# Tuning a nanobody against a cupin domain

The surface this nanobody covered was mostly loop, with a little helix and strand, and it mixed aromatic, polar and charged side chains. It belongs to a cupin type-2 domain-containing protein from Alphaproteobacteria.

Target sequence: MPQKKKIDVPSLPAKIGTLYPPPYHTNTRARVKRALGDTAGLTQFGVNMTTLPPGTWSALPHWHEKEDEFVYIVSGHPTLVYGDTEEQLAPGDCAGFKAGEEIGHCLQNRTDSDVIVLEVGSRIAGERAYYPGLDLMADTASDAFYHHLDGTPYADIKRRGPDDD

Starting nanobody: EVQLQESGGGLVQAGGSLRLSCAASGRTFSLNVMGWFRQAPGKEREFVAEILWGSGSTYYADSVKGRFTISRDNAKNTVYLQMNSLKPEDTAVYYCAALSWRRPTYDYWGQGTQVTVSS

Structure prediction before any mutation:
């Protein structure tokens, strides 16, 4: 049978959890991410379908040095954390985060139903992300990926989900 | 803002059981997660268990899976750690901790309660 161009999202492999080093992995243990853009062979930006079960954050509050980020709420009512502000979103709502804007952002599911978010981000070589108030930096050019602000890599980087310490 | 008070520690023989309690007071509506950590002499503090305040989902360190159970009583703002099949290696000071929606890591800590498991 011919290969269909449409992506069958429910059938895609799910990445559960994140690579955050302890203790930063706690709020993302149950995050489910499916790579739509990579599945389609797209290289210039990432497109992910992300499910946040109750209590789960999309990420730590963060900002990107070089890469723009955009989110569209498919289902549920997450709280958008943006610096010192909080705003509940609804299906159909969206937000954009410009590269270099040093204001941490993330989504949190403070409700008792799943949240589903379409996430889009540009891909630019030498990208770094920062986490306001934390001794944590992501460096896409580094094999370790996560570093202390002094440049020292975190040890024992692995995906941490519901069954990990 | 949030205060945590542990109780229930003590001396127990290997194979025995002990139940720890942690009562939270203050702005408890801001909490997302409560958990237990422990620190043995000369060792780093380590994760034991945690429970999501709203959903009740629980997560455990590998070293305690099947032996320890975390639970909550939201009406009393209290979490419990039921410790069964205790081993000498479980000897430590046990800390209750809490994580709020506004902080990415555990920011609230109790003073700790000693658990000693004799062989």
């Amino acid at each position: 049978m011919p290969q269909k161009k449409k992506i069958d999202v429910p059938s895609l492999p799910a990445k559960i959890g994140t690579l955050y080093p302890p203790p930063y992995h706690t709020n993302t243990r149950a995050r489910v991410k499916r790579a739509l853009g990579d599945t389609a062979g797209l290289t210039q930006f990432g497109v992910n379908m992300t499910t946040l079960p109750p209590g789960t954050w999309s990420a730590l509050p963060h900002w990107h040095e070089k890469e723009d980020e955009f989110v569209y709420i498919v289902s549920g009512h997450p709280t958008l954390v943006y610096g010192d502000t909080e705003e509940q979103l609804a299906p159909g709502d969206c937000a954009g985060f410009k590269a270099g804007e040093e204001i941490g952002h993330c989504l949190q599911n403070r409700t008792d139903s799943d949240v589903i978010v379409l996430e889009v981000g540009s891909r630019i070589a030498g990208e770094r992300a920062y986490y306001p108030g934390l001794d944590l930096m992501a460096d896409t050019a580094s094999d370790a990926f996560y570093h202390h602000l002094d440049g020292t890599p975190y040890a024992d980087i692995k995906r941490r989900g519901p069954d990990d310490d | 803002e949030v205060q945590l008070q542990e109780s229930g520690g003590g001396l127990v023989q290997a194979g025995g059981s002990l139940r720890l309690s942690c009562a939270a007071s203050g702005r408890t509506f801001s909490l997302n997660v409560m958990g237990w950590f422990r620190q043995a002499p000369g060792k780093e503090r380590e994760f034991v268990a945690e429970i999501l305040w709203g959903s009740g989902s629980t997560y455990y360190a590998d070293s305690v899976k099947g032996r320890f159970t975390i639970s909550r009583d939201n009406a009393k703002n209290t979490v419990y750690l039921q410790m069964n099949s205790l081993k000498p290696e479980d000897t430590a000071v046990y800390y209750c901790a809490a994580l709020s929606w506004r902080r990415p890591t555990y920011d609230y800590w109790g003073q700790g309660t000693q658990v000693t498991v004799s062989s």

All the structures and binding effects described here were computed, and none was measured. Numbering runs sequentially along each chain, without an antibody numbering scheme.

At the start, the nanobody used all three binding loops. In CDR1, N32 hydrogen-bonded to target N27 and the backbone of target G55, while V33 rested on target T26. In CDR2, E50 met target T26 and formed a salt bridge with target R29, Y59 leaned on that same arginine, and L52 covered target G55. In CDR3, L99 lay against target T26 and N27, and W101 spread across target G55, W57, Q108, N109 and R110. Further along, P104 met target N27, W57 and L134, and T105 touched target Y24.

Each design was built on the best one so far, called the baseline, and compared with it. All mutations were in the nanobody.

## Design 1: S100->R

With S100->R in CDR3, the nanobody was expected to be a much weaker binder. The serine had only grazed target W57, and the mutant could not be placed reliably on the target. A long, charged arginine may have been hard to accommodate here, but there were no contacts to confirm that.

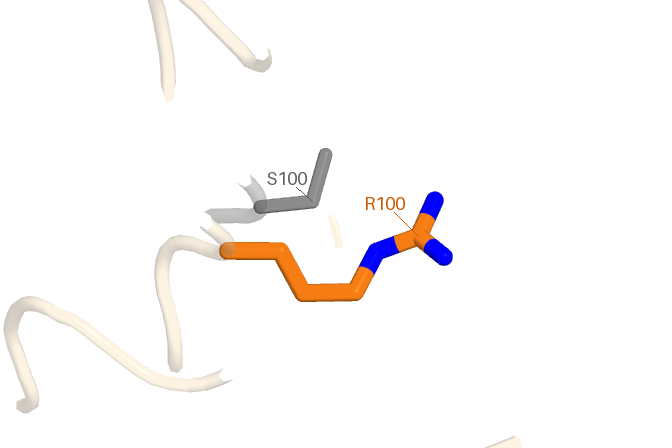
S100->R, with the old side chain in gray and the new in orange; target residues, otherwise blue, are too distant to be drawn. Throughout, dashed lines are the polar contacts of just the one model drawn; the text counts only contacts that most of the models share.

## Design 2: G54->L

G54->L in CDR2 was expected to make a stronger binder, and it became the baseline. Glycine had made no lasting contact, whereas leucine settled against target P54 and R110. A proline ring and the hydrocarbon stem of an arginine both suit a nonpolar neighbor, so the gain probably came from covering them.

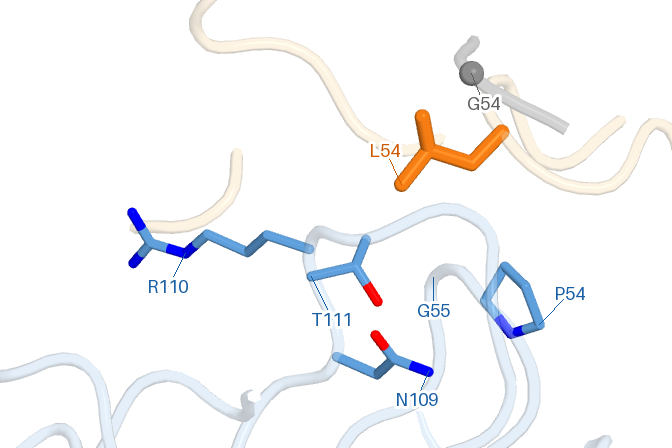
G54->L beside target P54, G55, N109, R110 and T111.

## Design 3: W101->F + P104->G

The CDR3 pair W101->F + P104->G was predicted to give a much weaker binder. Phenylalanine kept tryptophan's contacts with target G55 and R110 and its backbone hydrogen bond to target Q108, but lost the packing against target W57, Q108 and N109. Glycine gave up proline's backbone hydrogen bond to target N27 and its contact with target L134. An unfavorable approach between nanobody R102 and target R110 also disappeared. Both smaller residues covered less surface, and either could have contributed.

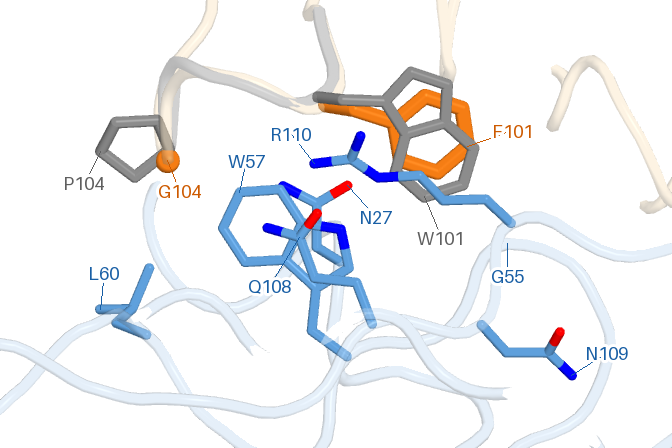
W101->F + P104->G among target N27, G55, W57, L60, Q108, N109 and R110.

## Design 4: E50->Q + W101->G

Combining E50->Q in CDR2 with W101->G in CDR3 gave a design expected to be a far weaker binder. No dependable complex emerged. Neutral glutamine could not reproduce the salt bridge to target R29, and glycine had no side chain to replace the tryptophan ring between target W57 and R110. The two costs could not be separated.

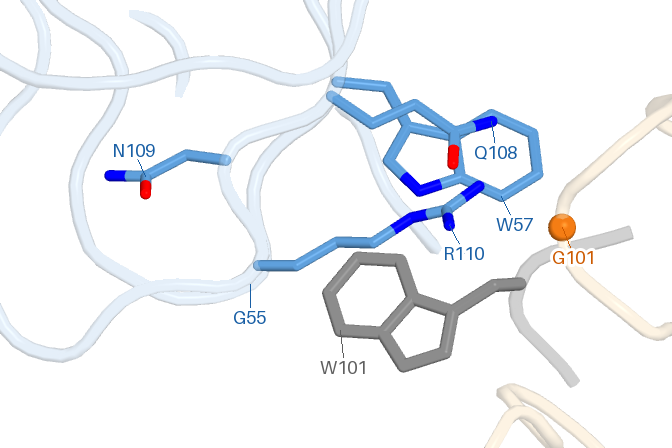
W101->G with target G55, W57, Q108, N109 and R110.

## Design 5: P104->G

On its own, P104->G was expected to yield a weaker binder. The backbone hydrogen bond to target N27 and the contact with target L134 again vanished, leaving glancing contacts, and nanobody N32 lost its packing against target G55. Proline restricts the backbone while glycine frees it, so the proline may have held CDR3 in shape for that bond. The drop was smaller than in design 3, suggesting that W101->F had added harm there.

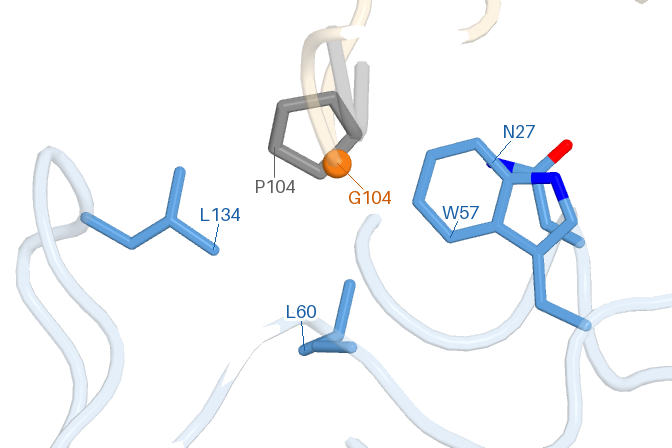
P104->G near target N27, W57, L60 and L134.

## Design 6: S55->T + Y106->H

For S55->T + Y106->H, the prediction was a much weaker binder. In CDR2, threonine sat more snugly against target P54 than serine had. In CDR3, tyrosine had only brushed target T26, and histidine did little more, skimming target P23 and T26. The losses lay elsewhere: nanobody N32 lost its packing on target G55, L99 its packing on target N27, and P104 its hydrogen bond to that asparagine. Either mutation may have unsettled neighboring residues.

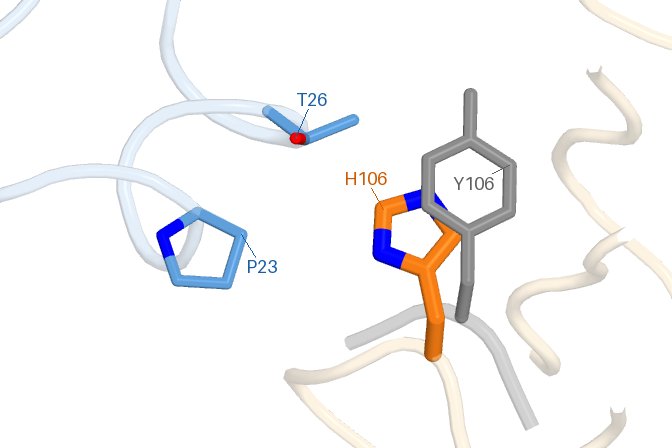
Y106->H next to target P23 and T26.

## Design 7: S100->P + W101->Q

The adjacent CDR3 mutations S100->P + W101->Q were expected to produce a far weaker binder. Proline lost serine's faint contact with target W57. Of tryptophan's partners, glutamine retained only target R110, and nanobody P104 no longer hydrogen-bonded to target N27. A flexible polar chain was probably a poor substitute for a broad ring, though proline may also have distorted the loop.

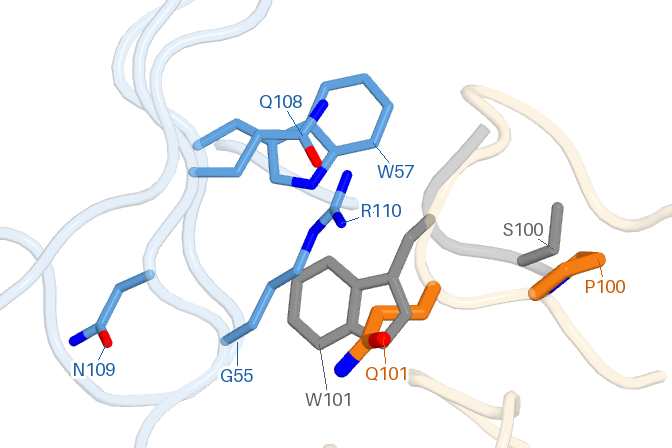
S100->P + W101->Q with target G55, W57, Q108, N109 and R110.

## Design 8: Y59->D + R102->E

Y59->D + R102->E put acidic residues into CDR2 and CDR3, and a much weaker binder was expected. Aspartate kept tyrosine's contact with target R29 and added a salt bridge. The nanobody's arginine had formed a salt bridge with target E86 and a hydrogen bond to the backbone of target G83, despite lying near the positive target R110. Glutamate held no stable contact, perhaps because target E86 repelled it. The nanobody also shifted, and its P104 lost the bond to target N27.

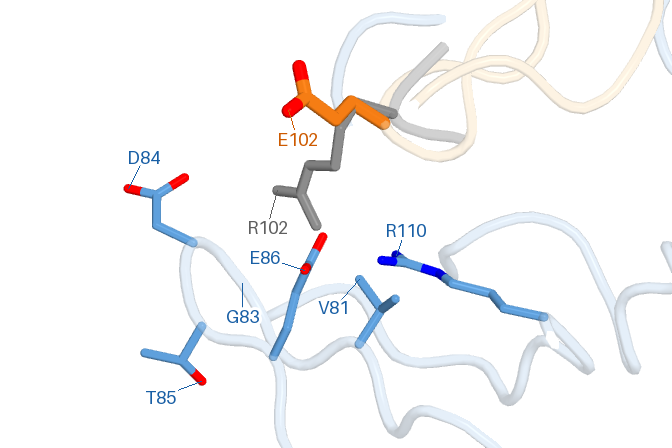
R102->E alongside target V81, G83, D84, T85, E86 and R110.

## Design 9: L54->W

L54->W in CDR2 was predicted to make a much weaker binder. Tryptophan lost leucine's contacts with target P54 and R110 and found no lasting replacement. Nanobody Y59 picked up target P162, while N32 stopped packing against target G55. Since leucine had outperformed both glycine and tryptophan, this site seemed to suit a medium-sized nonpolar group.

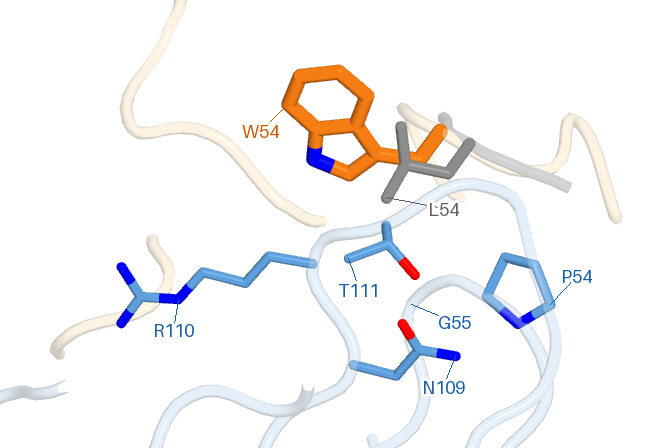
L54->W beside target P54, G55, N109, R110 and T111.

## Design 10: W101->T

After the single mutation W101->T, the nanobody was expected to be a far weaker binder. Threonine merely skimmed target W57, Q108 and R110, and the backbone hydrogen bond to target Q108 was gone. Nanobody L54 also let go of target R110, and R102 lost its bond to target G83 and its packing against target E86. A new backbone hydrogen bond from nanobody R103 to target N27 did not compensate. The tryptophan apparently supported its neighbors as well as covering its own patch.

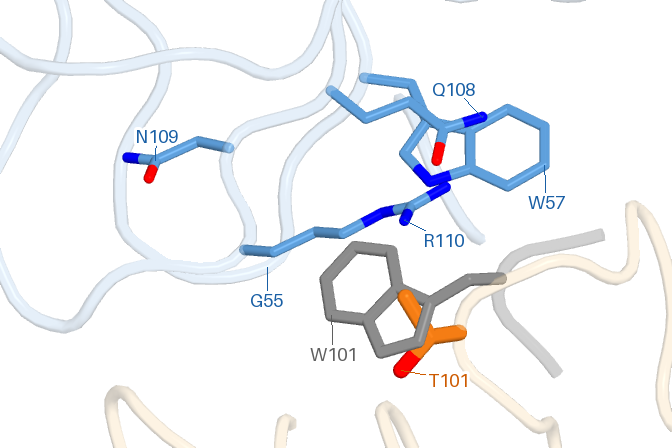
W101->T against target G55, W57, Q108, N109 and R110.

## Design 11: R102->N + Y106->F

R102->N + Y106->F, both in CDR3, gave a design predicted to be a weaker binder. Phenylalanine pressed closer to target T26 than tyrosine had, but the short asparagine found no regular partner. Losing arginine's interactions with target G83 and E86 may have outweighed the relief from repulsion by target R110, although neither mutation was tested alone.

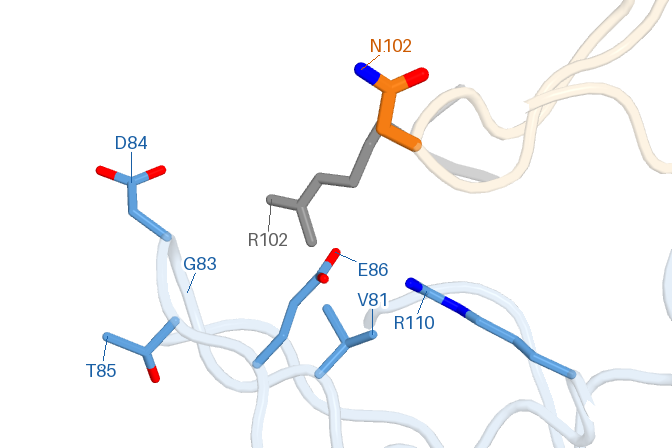
R102->N near target V81, G83, D84, T85, E86 and R110.

## Design 12: L54->N + W101->L

With L54->N + W101->L, the expectation was a much weaker binder, and no trustworthy arrangement of the complex was found. A polar amide replaced the leucine that had covered target P54 and R110, and a branched chain replaced the flat ring beside target W57. Both may have hurt, since each altered a side chain resting on target R110.

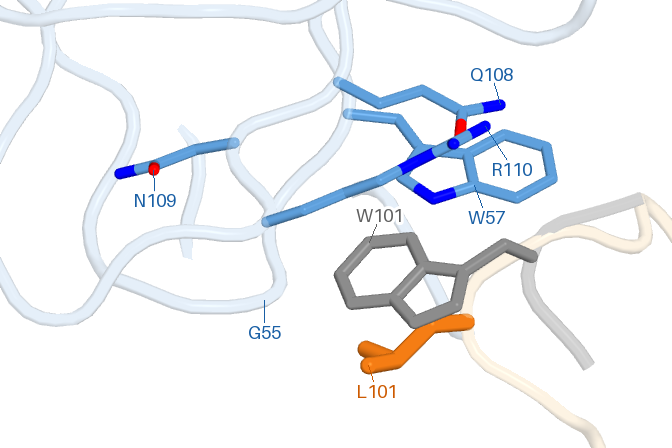
W101->L with target G55, W57, Q108, N109 and R110.

## Design 13: V33->W + R103->Q

V33->W + R103->Q, in CDR1 and CDR3 respectively, was expected to give a weaker binder. Tryptophan rested on target T26 as valine had, and glutamine, like arginine, only grazed target N27 and W57. The contacts did not explain the decline.

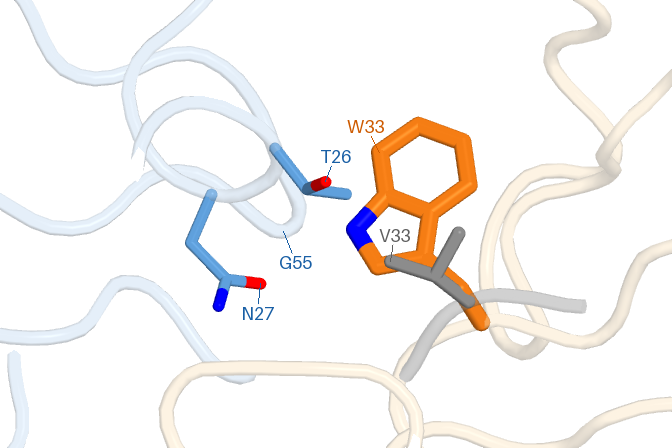
V33->W next to target T26, N27 and G55.

## Design 14: L52->I + R102->Y

The design carrying L52->I + R102->Y was expected to be a stronger binder, and both mutations joined the baseline. In CDR2, isoleucine touched target G55 more lightly than leucine had. In CDR3, tyrosine only brushed target E86 and R110, giving up arginine's salt bridge and hydrogen bond but removing its positive charge from beside target R110.

Elsewhere, nanobody F47, S55 and Y59 gained contacts with target D165, P54 and P162, respectively, while N32 lost its bond to target N27 and V33 its contact with target T26. Charge relief may have helped, but the glutamate and asparagine designs had offered that too. The aromatic ring, the isoleucine or both could have made the difference.

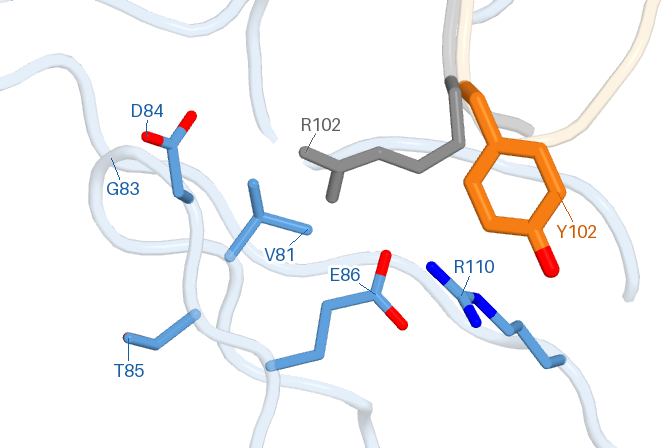
R102->Y alongside target V81, G83, D84, T85, E86 and R110.

## Design 15: W53->L + L99->V

W53->L + L99->V was predicted to yield a stronger binder, and the pair was carried forward. Neither residue at CDR2 position 53 held a stable target contact, and in CDR3 valine reached target T26 and N27 less well than leucine. However, nanobody N32 regained its bond to target N27, V33 returned to target T26, and I52 closed onto target G55, while the contacts gained in design 14 faded. Smaller side chains may have let the loops settle, though neither mutation could be credited individually.

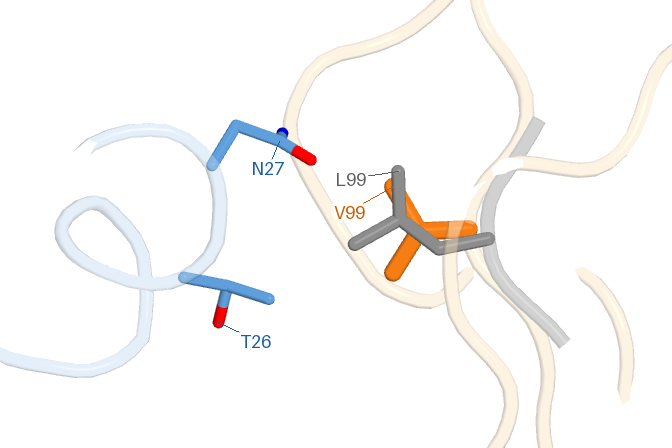
L99->V beside target T26 and N27.

## Design 16: S55->N

S55->N in CDR2 left the expected binding strength about the same, so the baseline kept its serine. Asparagine lay against target P54, which serine had scarcely reached. Nanobody F47 and D62 engaged target D165, and Y59 met target P162, but V33, I52 and W101 lost their packing against target T26, G55 and W57, respectively. The gains and losses seemed to cancel.

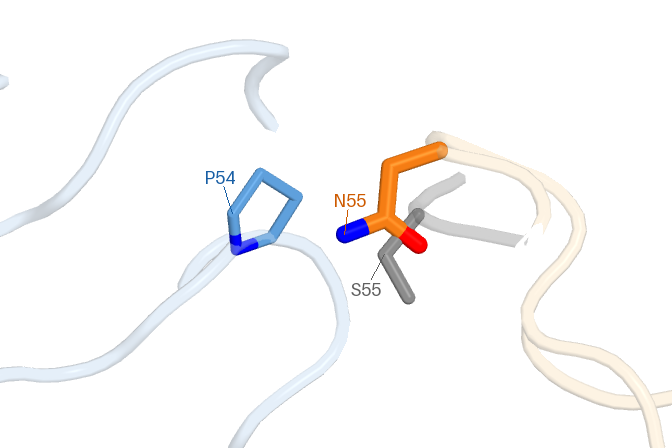
S55->N next to target P54.

## Design 17: Y102->L + Y106->R

With Y102->L + Y106->R in CDR3, a much weaker binder was expected. Tyrosine 102 had by now settled against target E86, which leucine hardly reached. Arginine turned a faint contact with target T26 into a hydrogen bond, but brought positive charge close to target R29. Nanobody N32 also lost its packing against target G55, and P104 its bond to target N27. Repulsion and lost contacts were both plausible causes.

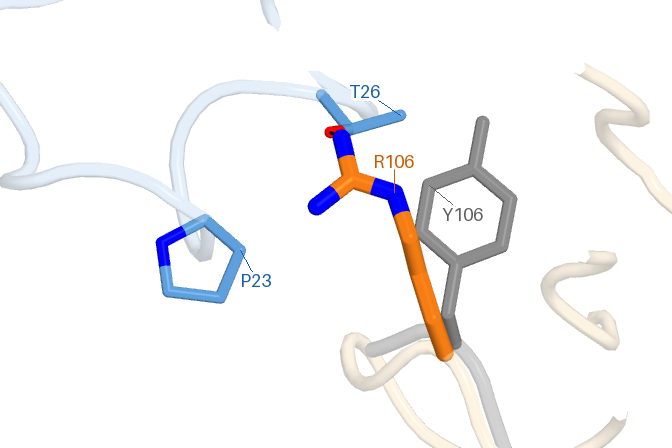
Y106->R near target P23 and T26.

## What this target wants from a binder

The best nanobody was design 15, which carried L52->I + W53->L + G54->L + L99->V + R102->Y. It was expected to be a much stronger binder than the start, and its interface was predicted with confidence.

Final nanobody: EVQLQESGGGLVQAGGSLRLSCAASGRTFSLNVMGWFRQAPGKEREFVAEIILLSGSTYYADSVKGRFTISRDNAKNTVYLQMNSLKPEDTAVYYCAAVSWYRPTYDYWGQGTQVTVSS

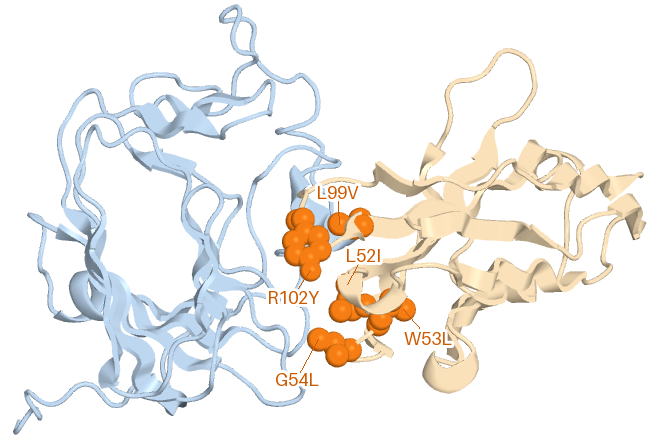
The whole final complex, with the target in pale blue, the nanobody in pale orange and the side chains that differ from the start as orange spheres.

The predictions favored tryptophan at nanobody position 101, spanning target G55, W57 and Q108 through R110. Every design that replaced it fared far worse. They also favored proline at 104, whose backbone bond to target N27 disappeared in several losing designs, and a medium-sized nonpolar leucine at 54 against target P54 and R110.

Around that core, the best design kept polar N32 bonded to target N27 and G55, acidic E50 and aromatic Y59 against target R29, and compact V33 and T105 on target T26 and Y24, respectively. Tyrosine at 102, beside target E86, and aliphatic residues at 52, 53 and 99 completed the favored set, though the evidence for those came only from paired mutations.

The predictions argued against arginine at 100, tryptophan at 54, glycine at 104 and anything smaller at 101. More tentatively, they disfavored negative charge near target E86 and positive charge near target R29. A new salt bridge or hydrogen bond was not enough when established contacts were lost along with it.